The starting design is an antibody Fv set against an acylphosphatase from Planctomycetota.

Target: MVNSKLEKTAKHIIFIGRVQGIGFRFTALNIANRCQLTGLVRNLSDGSVEMIANGYPDDIDDCVRDIKESFAGYIRETRIEEITPKTEYKDFKITF

Starting design: VH: QVQLQESGGGLVQPRGSLKLSCAASGFEFEYFTMNWVRQAPGKGLEWVARIRTKRQNYATYYADSVRDRFTISRDDSQSMLYLQMNNLKTEDTGIYYCVRSLTMYIFLYWGQGTTLTVSS VL: DIQLTQSPSSLAVSAGEKVTMNCKSSQNLYDDVLGENLLAWYRQKPGQSPKLLIYWGSTRHSGVPDRFTGSGSGTDFTLTISSVQAEDLAVYYCKQSRNLPTFGGGTKLEIK

In silico complex, binder last:
Amino acid sequence: MVNSKLEKTAKHIIFIGRVQGIGFRFTALNIANRCQLTGLVRNLSDGSVEMIANGYPDDIDDCVRDIKESFAGYIRETRIEEITPKTEYKDFKITF
Amino acid sequence: QVQLQESGGGLVQPRGSLKLSCAASGFEFEYFTMNWVRQAPGKGLEWVARIRTKRQNYATYYADSVRDRFTISRDDSQSMLYLQMNNLKTEDTGIYYCVRSLTMYIFLYWGQGTTLTVSS
Amino acid sequence: DIQLTQSPSSLAVSAGEKVTMNCKSSQNLYDDVLGENLLAWYRQKPGQSPKLLIYWGSTRHSGVPDRFTGSGSGTDFTLTISSVQAEDLAVYYCKQSRNLPTFGGGTKLEIK
Repeated sequence: MVNSKLEKTAKHIIFIGRVQGIGFRFTALNIANRCQLTGLVRNLSDGSVEMIANGYPDDIDDCVRDIKESFAGYIRETRIEEITPKTEYKDFKITF
Repeated sequence: QVQLQESGGGLVQPRGSLKLSCAASGFEFEYFTMNWVRQAPGKGLEWVARIRTKRQNYATYYADSVRDRFTISRDDSQSMLYLQMNNLKTEDTGIYYCVRSLTMYIFLYWGQGTTLTVSS
Repeated sequence: DIQLTQSPSSLAVSAGEKVTMNCKSSQNLYDDVLGENLLAWYRQKPGQSPKLLIYWGSTRHSGVPDRFTGSGSGTDFTLTISSVQAEDLAVYYCKQSRNLPTFGGGTKLEIK
């Protein structure tokens, strides 16, 4: 039996590079909302940016591609891991 | 459960037209990229067309072999996928599968197929 | 278009034997945005629709037995069945999604 919750997924994403202090999180928030995702984006103490994105697979992939396109030349490395969907996220927020 | 049920196949003469349908159920159809894939008798698989979702403005893509002859479309309110096929050729003969992607890069669910025969 | 060449075109083995089949792409299939090789493997049993086995070169789809292993990267990919079973009688196709999708010609596996 397959239902709509089984069709959504979640990804944990780390953006590495010159990604803090350049409007990254605000842009990521706008892109994630346009892609109808829930989750969070936040700065990490090592200078990277963490994103948790929940939603339909195509939407998550589009979001990652749009973020990387918007910040071409600033992102040195992106690490992406599939994780268990988090239903507790009701929207997409910048967190601290 | 995800179900994809194609219909509308049949026997058509060259340069004729036919419209295939695919009824989808068991998932939120409007949020998934859909494809048509075909298979000529005794041959391999050939991707035919793709249509993205409303968020992507229903963008469409076609294999060169069918460009300008085939039109893919969808009706999200009825969970239906369509393939309008015009100016048919004998090489269009085959089984046509309705395919739901997991992402646009990964085909996940396939229907049973409907058979098109283009013959004089 | 990106061409995929599968080899061998057919083979026959006894149950329990190891099978290796290859898929070679005319272009590199690694997508550095997603960090994945955009190559998938499908199995089509006689009279049935294709089913997904492996995506991103080496990731097994849910429910696919451990005996199926995808490996390789870039332009050269391999599907291995470690101990073939009778139900593995099928044609196996690779497919790329780096550009508009194309399939390999298939490898037909028969069980003696």

Binder residues are labelled heavy or light and numbered sequentially along each chain; all others belong to the target. Every structure and outcome here comes from computational prediction, judged at the interface, and none is measured.

The Fv sits on a helix carrying the target's acidic D58, D59, D61 and D62, followed by basic R65 and K68. Heavy R52 and R55, in CDR-H2, form salt bridges at the acidic end, while light D31, in CDR-L1, pairs with R65. CDR-H1 rests against the target's Y56, and CDR-H3 stretches from E7 across P57 to R65. Each round is compared with the baseline, the best design so far.

Round 1 changes Y to W at heavy position 105, in CDR-H3. The variant is predicted to bind worse and is dropped. The tyrosine hydrogen-bonds to the target's R65, and tryptophan is bulkier and lacks its hydroxyl. The model cannot place this variant reliably, so any structural explanation is tentative.

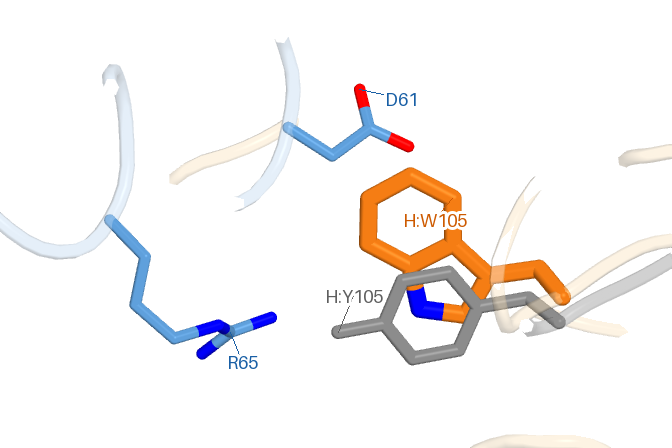
Heavy Y105W, laid onto the baseline's pose near target D61 and R65, with the old side chain gray, the new one orange and target residues blue. Throughout, dashed lines are the polar contacts of just the one model drawn; the discussion ignores those that don't recur across predictions.

Round 2 tries L to F at heavy 102, also in CDR-H3. Predicted affinity increases, making this the baseline. Leucine rests on the target's P57; phenylalanine keeps that contact and reaches T9 too. The broader ring probably covers this patch more fully.

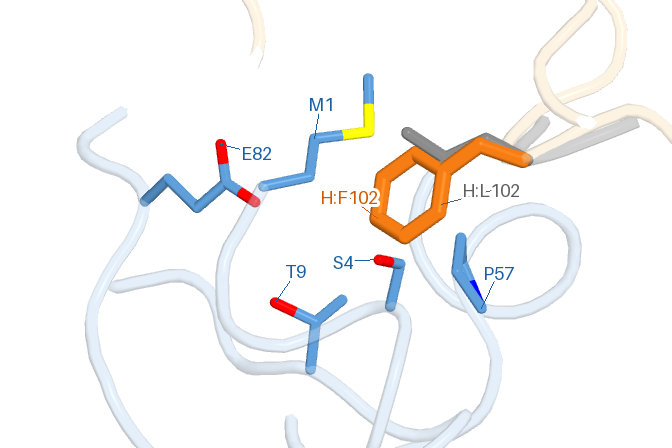
Heavy L102F with target S4, T9, P57 and E82.

Round 3 pairs Y to M at heavy 31, in CDR-H1, with E to Q at light 36, in CDR-L1. The pair is predicted to bind better and is kept. Methionine lies against Y56 as tyrosine did, and light 36 has no lasting contact in either form. The pose shifts: heavy F32 leaves E7 and Y56 for L6, heavy E28 loses its hydrogen bond to Y56, and heavy R55 gains one to the target's Q36. Neither mutation can be credited alone.

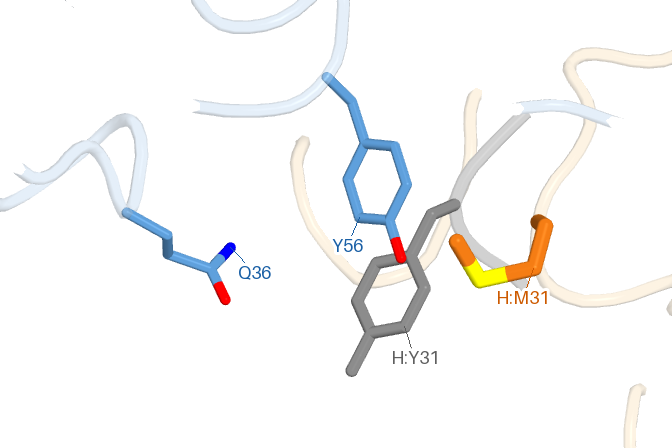
Heavy Y31M with target Q36 and Y56.

Round 4 makes three heavy mutations: F to I at 32 in CDR-H1, and T to S at 103 and Y to F at 109 in CDR-H3. Predicted affinity decreases sharply, so the baseline stands. Position 32 trades L6 for Y56, while 103 only grazes the target either way. Position 109 loosens against S4, and heavy R100 loses its hydrogen bond to that residue's backbone. A weaker hold on the target's N-terminus may contribute.

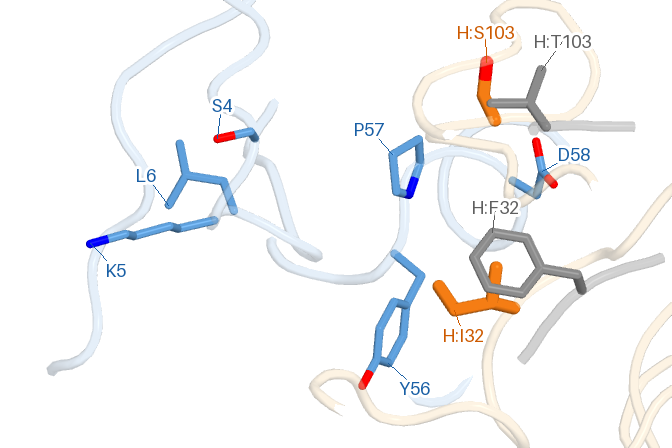
Heavy F32I and T103S with target S4, L6, Y56, P57 and D58.

Round 5 combines M to H at heavy 31, F to Y at heavy 102, M to Q at heavy 104 and P to D at light 101, in CDR-L3. By the model, this design is more likely to bind, and all four carry forward. The pose moves again. Heavy F102 had come to lie on V2, N3 and L6; tyrosine returns to P57 and hydrogen-bonds to E82, which phenylalanine's side chain cannot do. That is a plausible source of the gain, though not an isolated one. Heavy 31 still meets Y56, heavy 104 keeps its backbone hydrogen bond to D58, and light 101 stays out of steady contact.

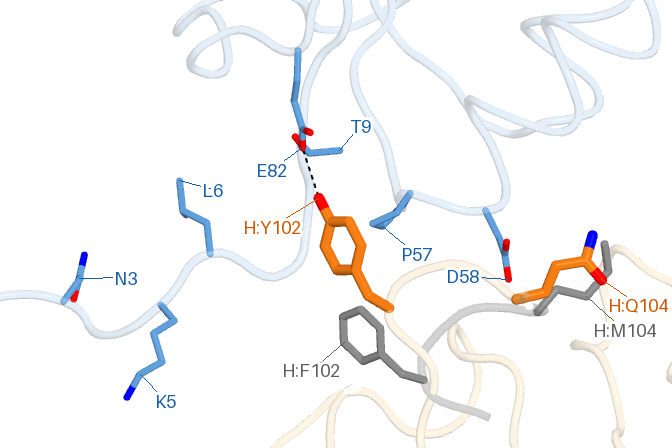
Heavy F102Y and M104Q with target L6, T9, P57, D58 and E82.

Round 6 takes F to M at heavy 32 and Y to V at heavy 105. The result is predicted to bind worse and is set aside. Heavy F32 now packs against both E7 and Y56, whereas methionine keeps only E7. Valine cannot make the tyrosine's hydrogen bond to R65, and light D31's salt bridge to that arginine also disappears, suggesting the two contacts support each other.

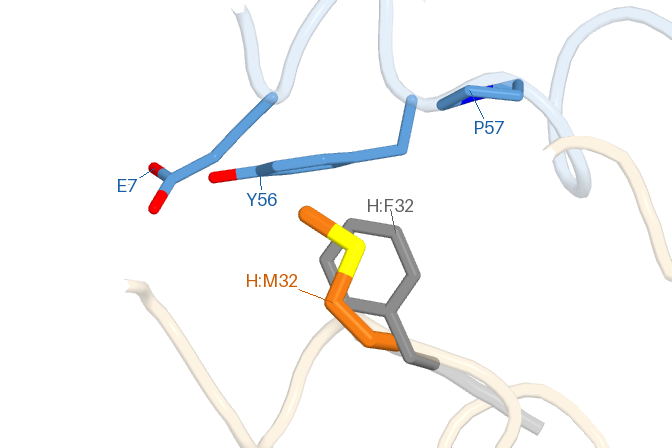
Heavy F32M with target E7, Y56 and P57.

Round 7 is G to L at light 35, in CDR-L1. Predicted affinity rises, and leucine joins the baseline. Glycine has no side chain and makes no steady contact, but leucine reaches T78 and I80 on a target strand. Covering their nonpolar surfaces likely explains the benefit. Heavy Q104 also settles against D58.

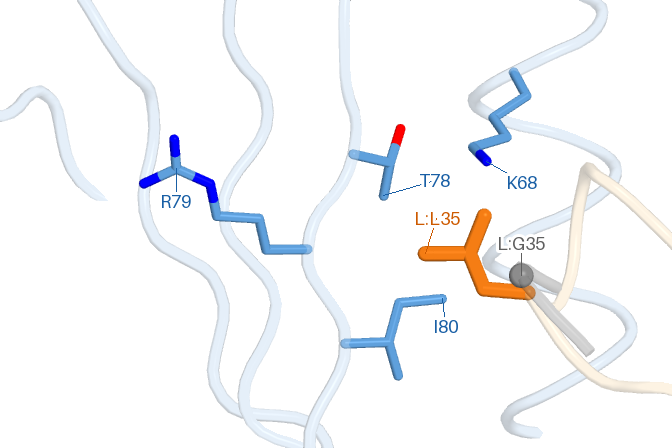
Light G35L with target K68, T78, R79 and I80.

Round 8 brings F to Y at heavy 32, L to R at light 35 and Y to H at light 55, in the framework. This variant is far less likely to bind, by the model, and is discarded. Heavy Y32 keeps the old packing and adds a hydrogen bond to E7's backbone, while light 55 has no stable contact before or after. The likeliest cost is at light 35, where arginine gives up the nonpolar packing and brings positive charge near K68.

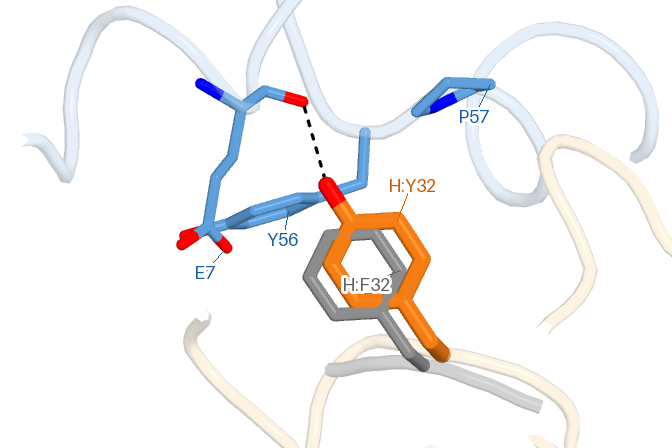
Heavy F32Y with target E7, Y56 and P57.

Round 9 tests T to S at heavy 103 alone. Predicted affinity is about the same, so threonine stays. Without the methyl group, packing on P57 fades to a brush with P57, D58 and D61. That packing appears to matter little.

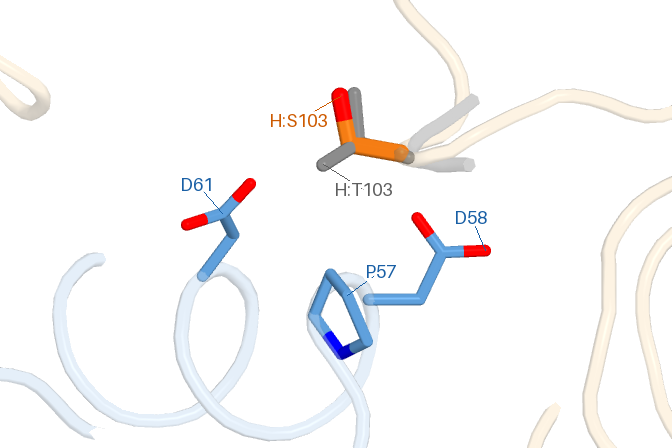
Heavy T103S with target P57, D58 and D61.

Round 10 swaps F to L at heavy 107, in CDR-H3. The design is predicted to bind about as well, and the baseline holds. Neither side chain stays in touch with the target, which fits the flat result.

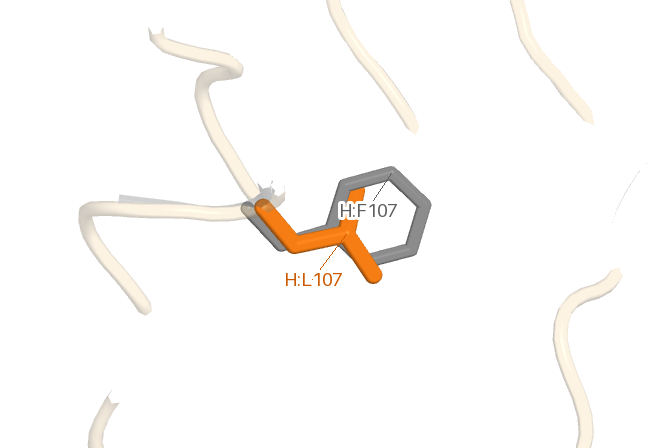
Heavy F107L, with no target residue close enough to be drawn.

Round 11 makes V to H at light 33, in CDR-L1. Predicted affinity hardly moves, and valine remains. Histidine exchanges packing on V64 for E69 while still lying along R65 and K68. The hydrogen bond to K68 survives, as it uses the binder's backbone.

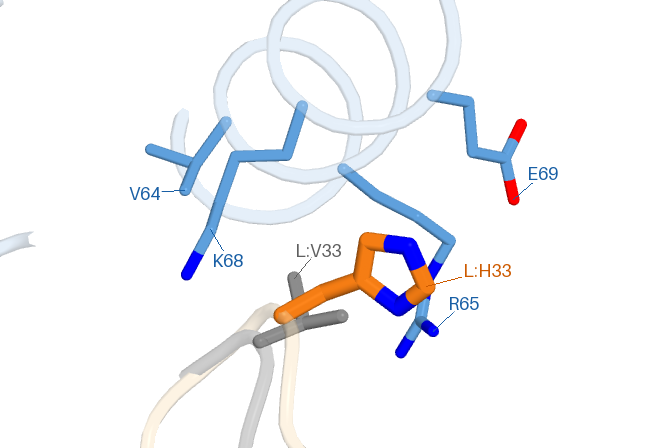
Light V33H with target V64, R65, K68 and E69.

Round 12 introduces H to R at heavy 31 and Y to R at heavy 105. The pair is predicted to bind much worse and goes no further. Heavy R31 hydrogen-bonds to Y56 where histidine packed. Heavy R105 gains a salt bridge to D61, but puts positive charge beside R65, tyrosine's former partner. The pose shifts, pulling heavy F32 off E7 and Y56. Repulsion and displacement may together outweigh the new bridge.

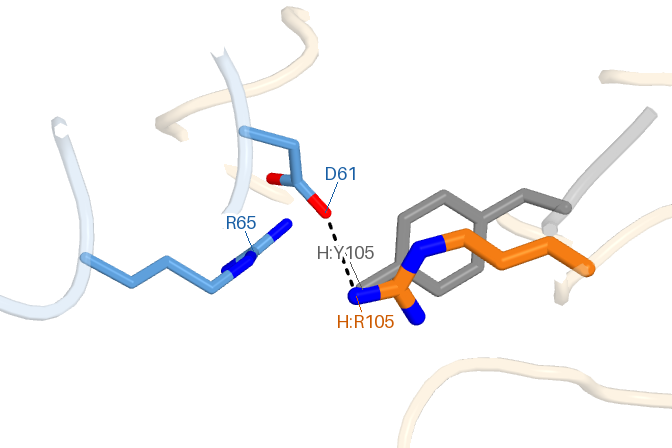
Heavy Y105R with target D61 and R65.

Round 13 groups Q to R at heavy 56 in CDR-H2, Q to K at heavy 104, and L to Y at light 34 in CDR-L1. Predicted affinity falls steeply, and none is kept. Heavy 56 exchanges hydrogen bonds to D59 and D62 for a salt bridge to D62. Light 34 still packs against D61, though light V33 loses its bond to K68. Lysine at heavy 104 abandons D58 and sits near R65, so like charges are again a suspect.

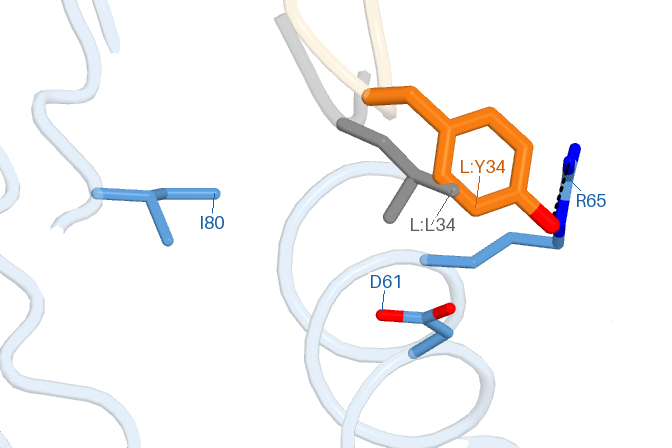
Light L34Y with target D61, R65 and I80.

Round 14 tries F to H at heavy 32, Y to S at heavy 102 and L to F at light 35. The model makes binding far less likely, leaving the baseline in place. These mutations alter the residues that meet E7 and Y56, P57 and E82, and T78 and I80, respectively. No dependable pose emerges, so the contacts cannot show which matters most.

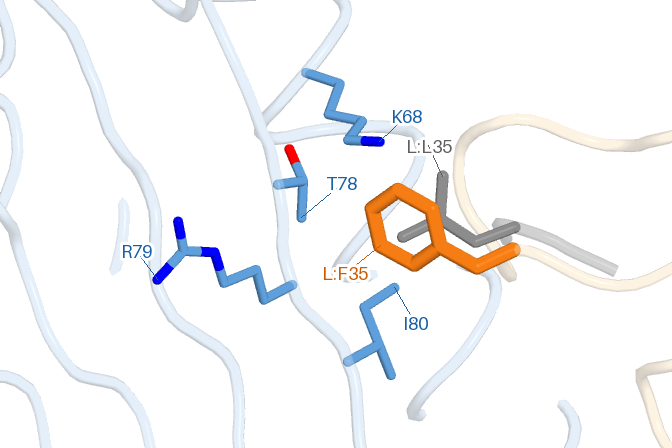
Light L35F, laid onto the baseline's pose, with target K68, T78, R79 and I80.

Round 15 joins T to S at heavy 103 and F to L at heavy 107 with L to F at light 38, in CDR-L1. This combination is predicted to bind better and becomes the baseline. Each heavy mutation was neutral alone, which points to light 38 or a joint effect. Yet light F38 only skims R65, where leucine had no steady contact, and heavy S103 loosens on P57. The contacts do not really explain the gain.

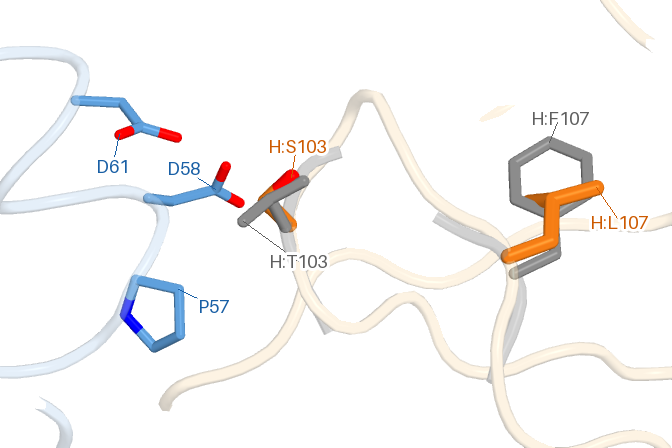
Heavy T103S and F107L with target P57, D58 and D61.

Round 16 changes E to P at heavy 28, in CDR-H1, and Y to N at heavy 102. Predicted affinity decreases greatly, and the variant is dropped. Proline removes a like charge near E7 and packs against V2, E7 and Y56, but loses the hydrogen bond to Y56. The shorter asparagine lets go of P57 and E82. As the pose shifts, heavy Q104 loses D58 and heavy Y105 its bond to R65, suggesting that the ring at 102 helps seat CDR-H3.

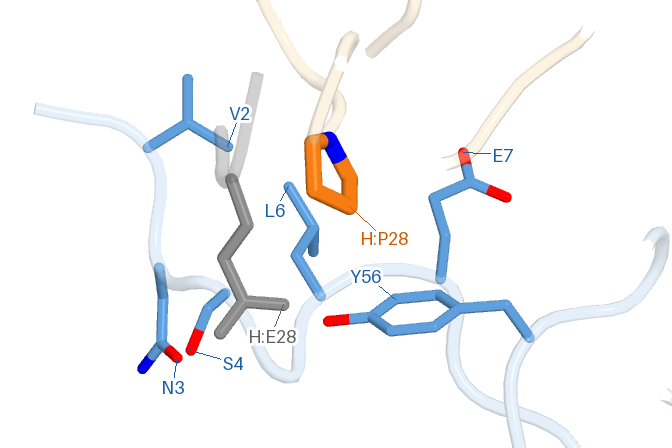
Heavy E28P with target V2, S4, E7 and Y56.

The best design overall comes from round 15. It has a confidently modelled interface and is predicted to bind far better than the start.

Final design: VH: QVQLQESGGGLVQPRGSLKLSCAASGFEFEHFTMNWVRQAPGKGLEWVARIRTKRQNYATYYADSVRDRFTISRDDSQSMLYLQMNNLKTEDTGIYYCVRSYSQYILLYWGQGTTLTVSS VL: DIQLTQSPSSLAVSAGEKVTMNCKSSQNLYDDVLLQNFLAWYRQKPGQSPKLLIYWGSTRHSGVPDRFTGSGSGTDFTLTISSVQAEDLAVYYCKQSRNLDTFGGGTKLEIK

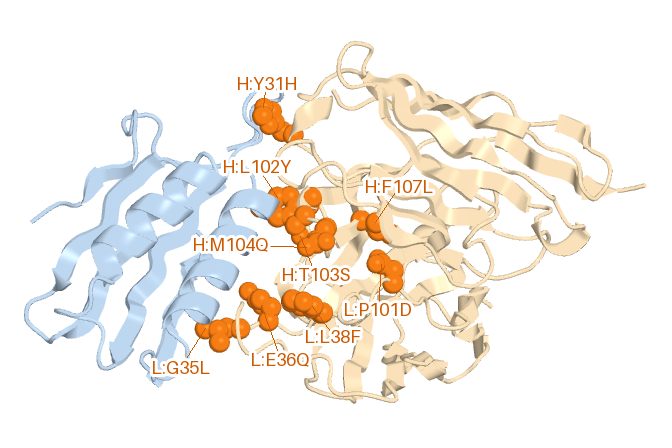
The whole final complex, with the target pale blue, the binder pale orange and side chains that differ from the start as orange spheres.

For this target, the predictions favor matching the helix's charges. Heavy R52, R55 and Q56 supply positive or polar partners for D58, D59 and D62, while light D31 and heavy Y105 offer a carboxylate and a hydroxyl to R65. Heavy R100 pairs with E7, and backbone hydrogen bonds reach D58 from heavy 104 and K68 from light 32 and 33.

Around that core, they favor an aromatic ring on P57 at heavy 102, with tyrosine also reaching E82, and a nonpolar leucine on T78 and I80 at light 35. Phenylalanine at heavy 32 is worth keeping, although its replacements were only tried in combination. Heavy 103, heavy 107 and light 33 each tolerate the substitution tested. The things to avoid are replacing heavy Y105, shrinking heavy 102, and placing positive charge beside R65 or K68, even when the same design gains a salt bridge or hydrogen bond.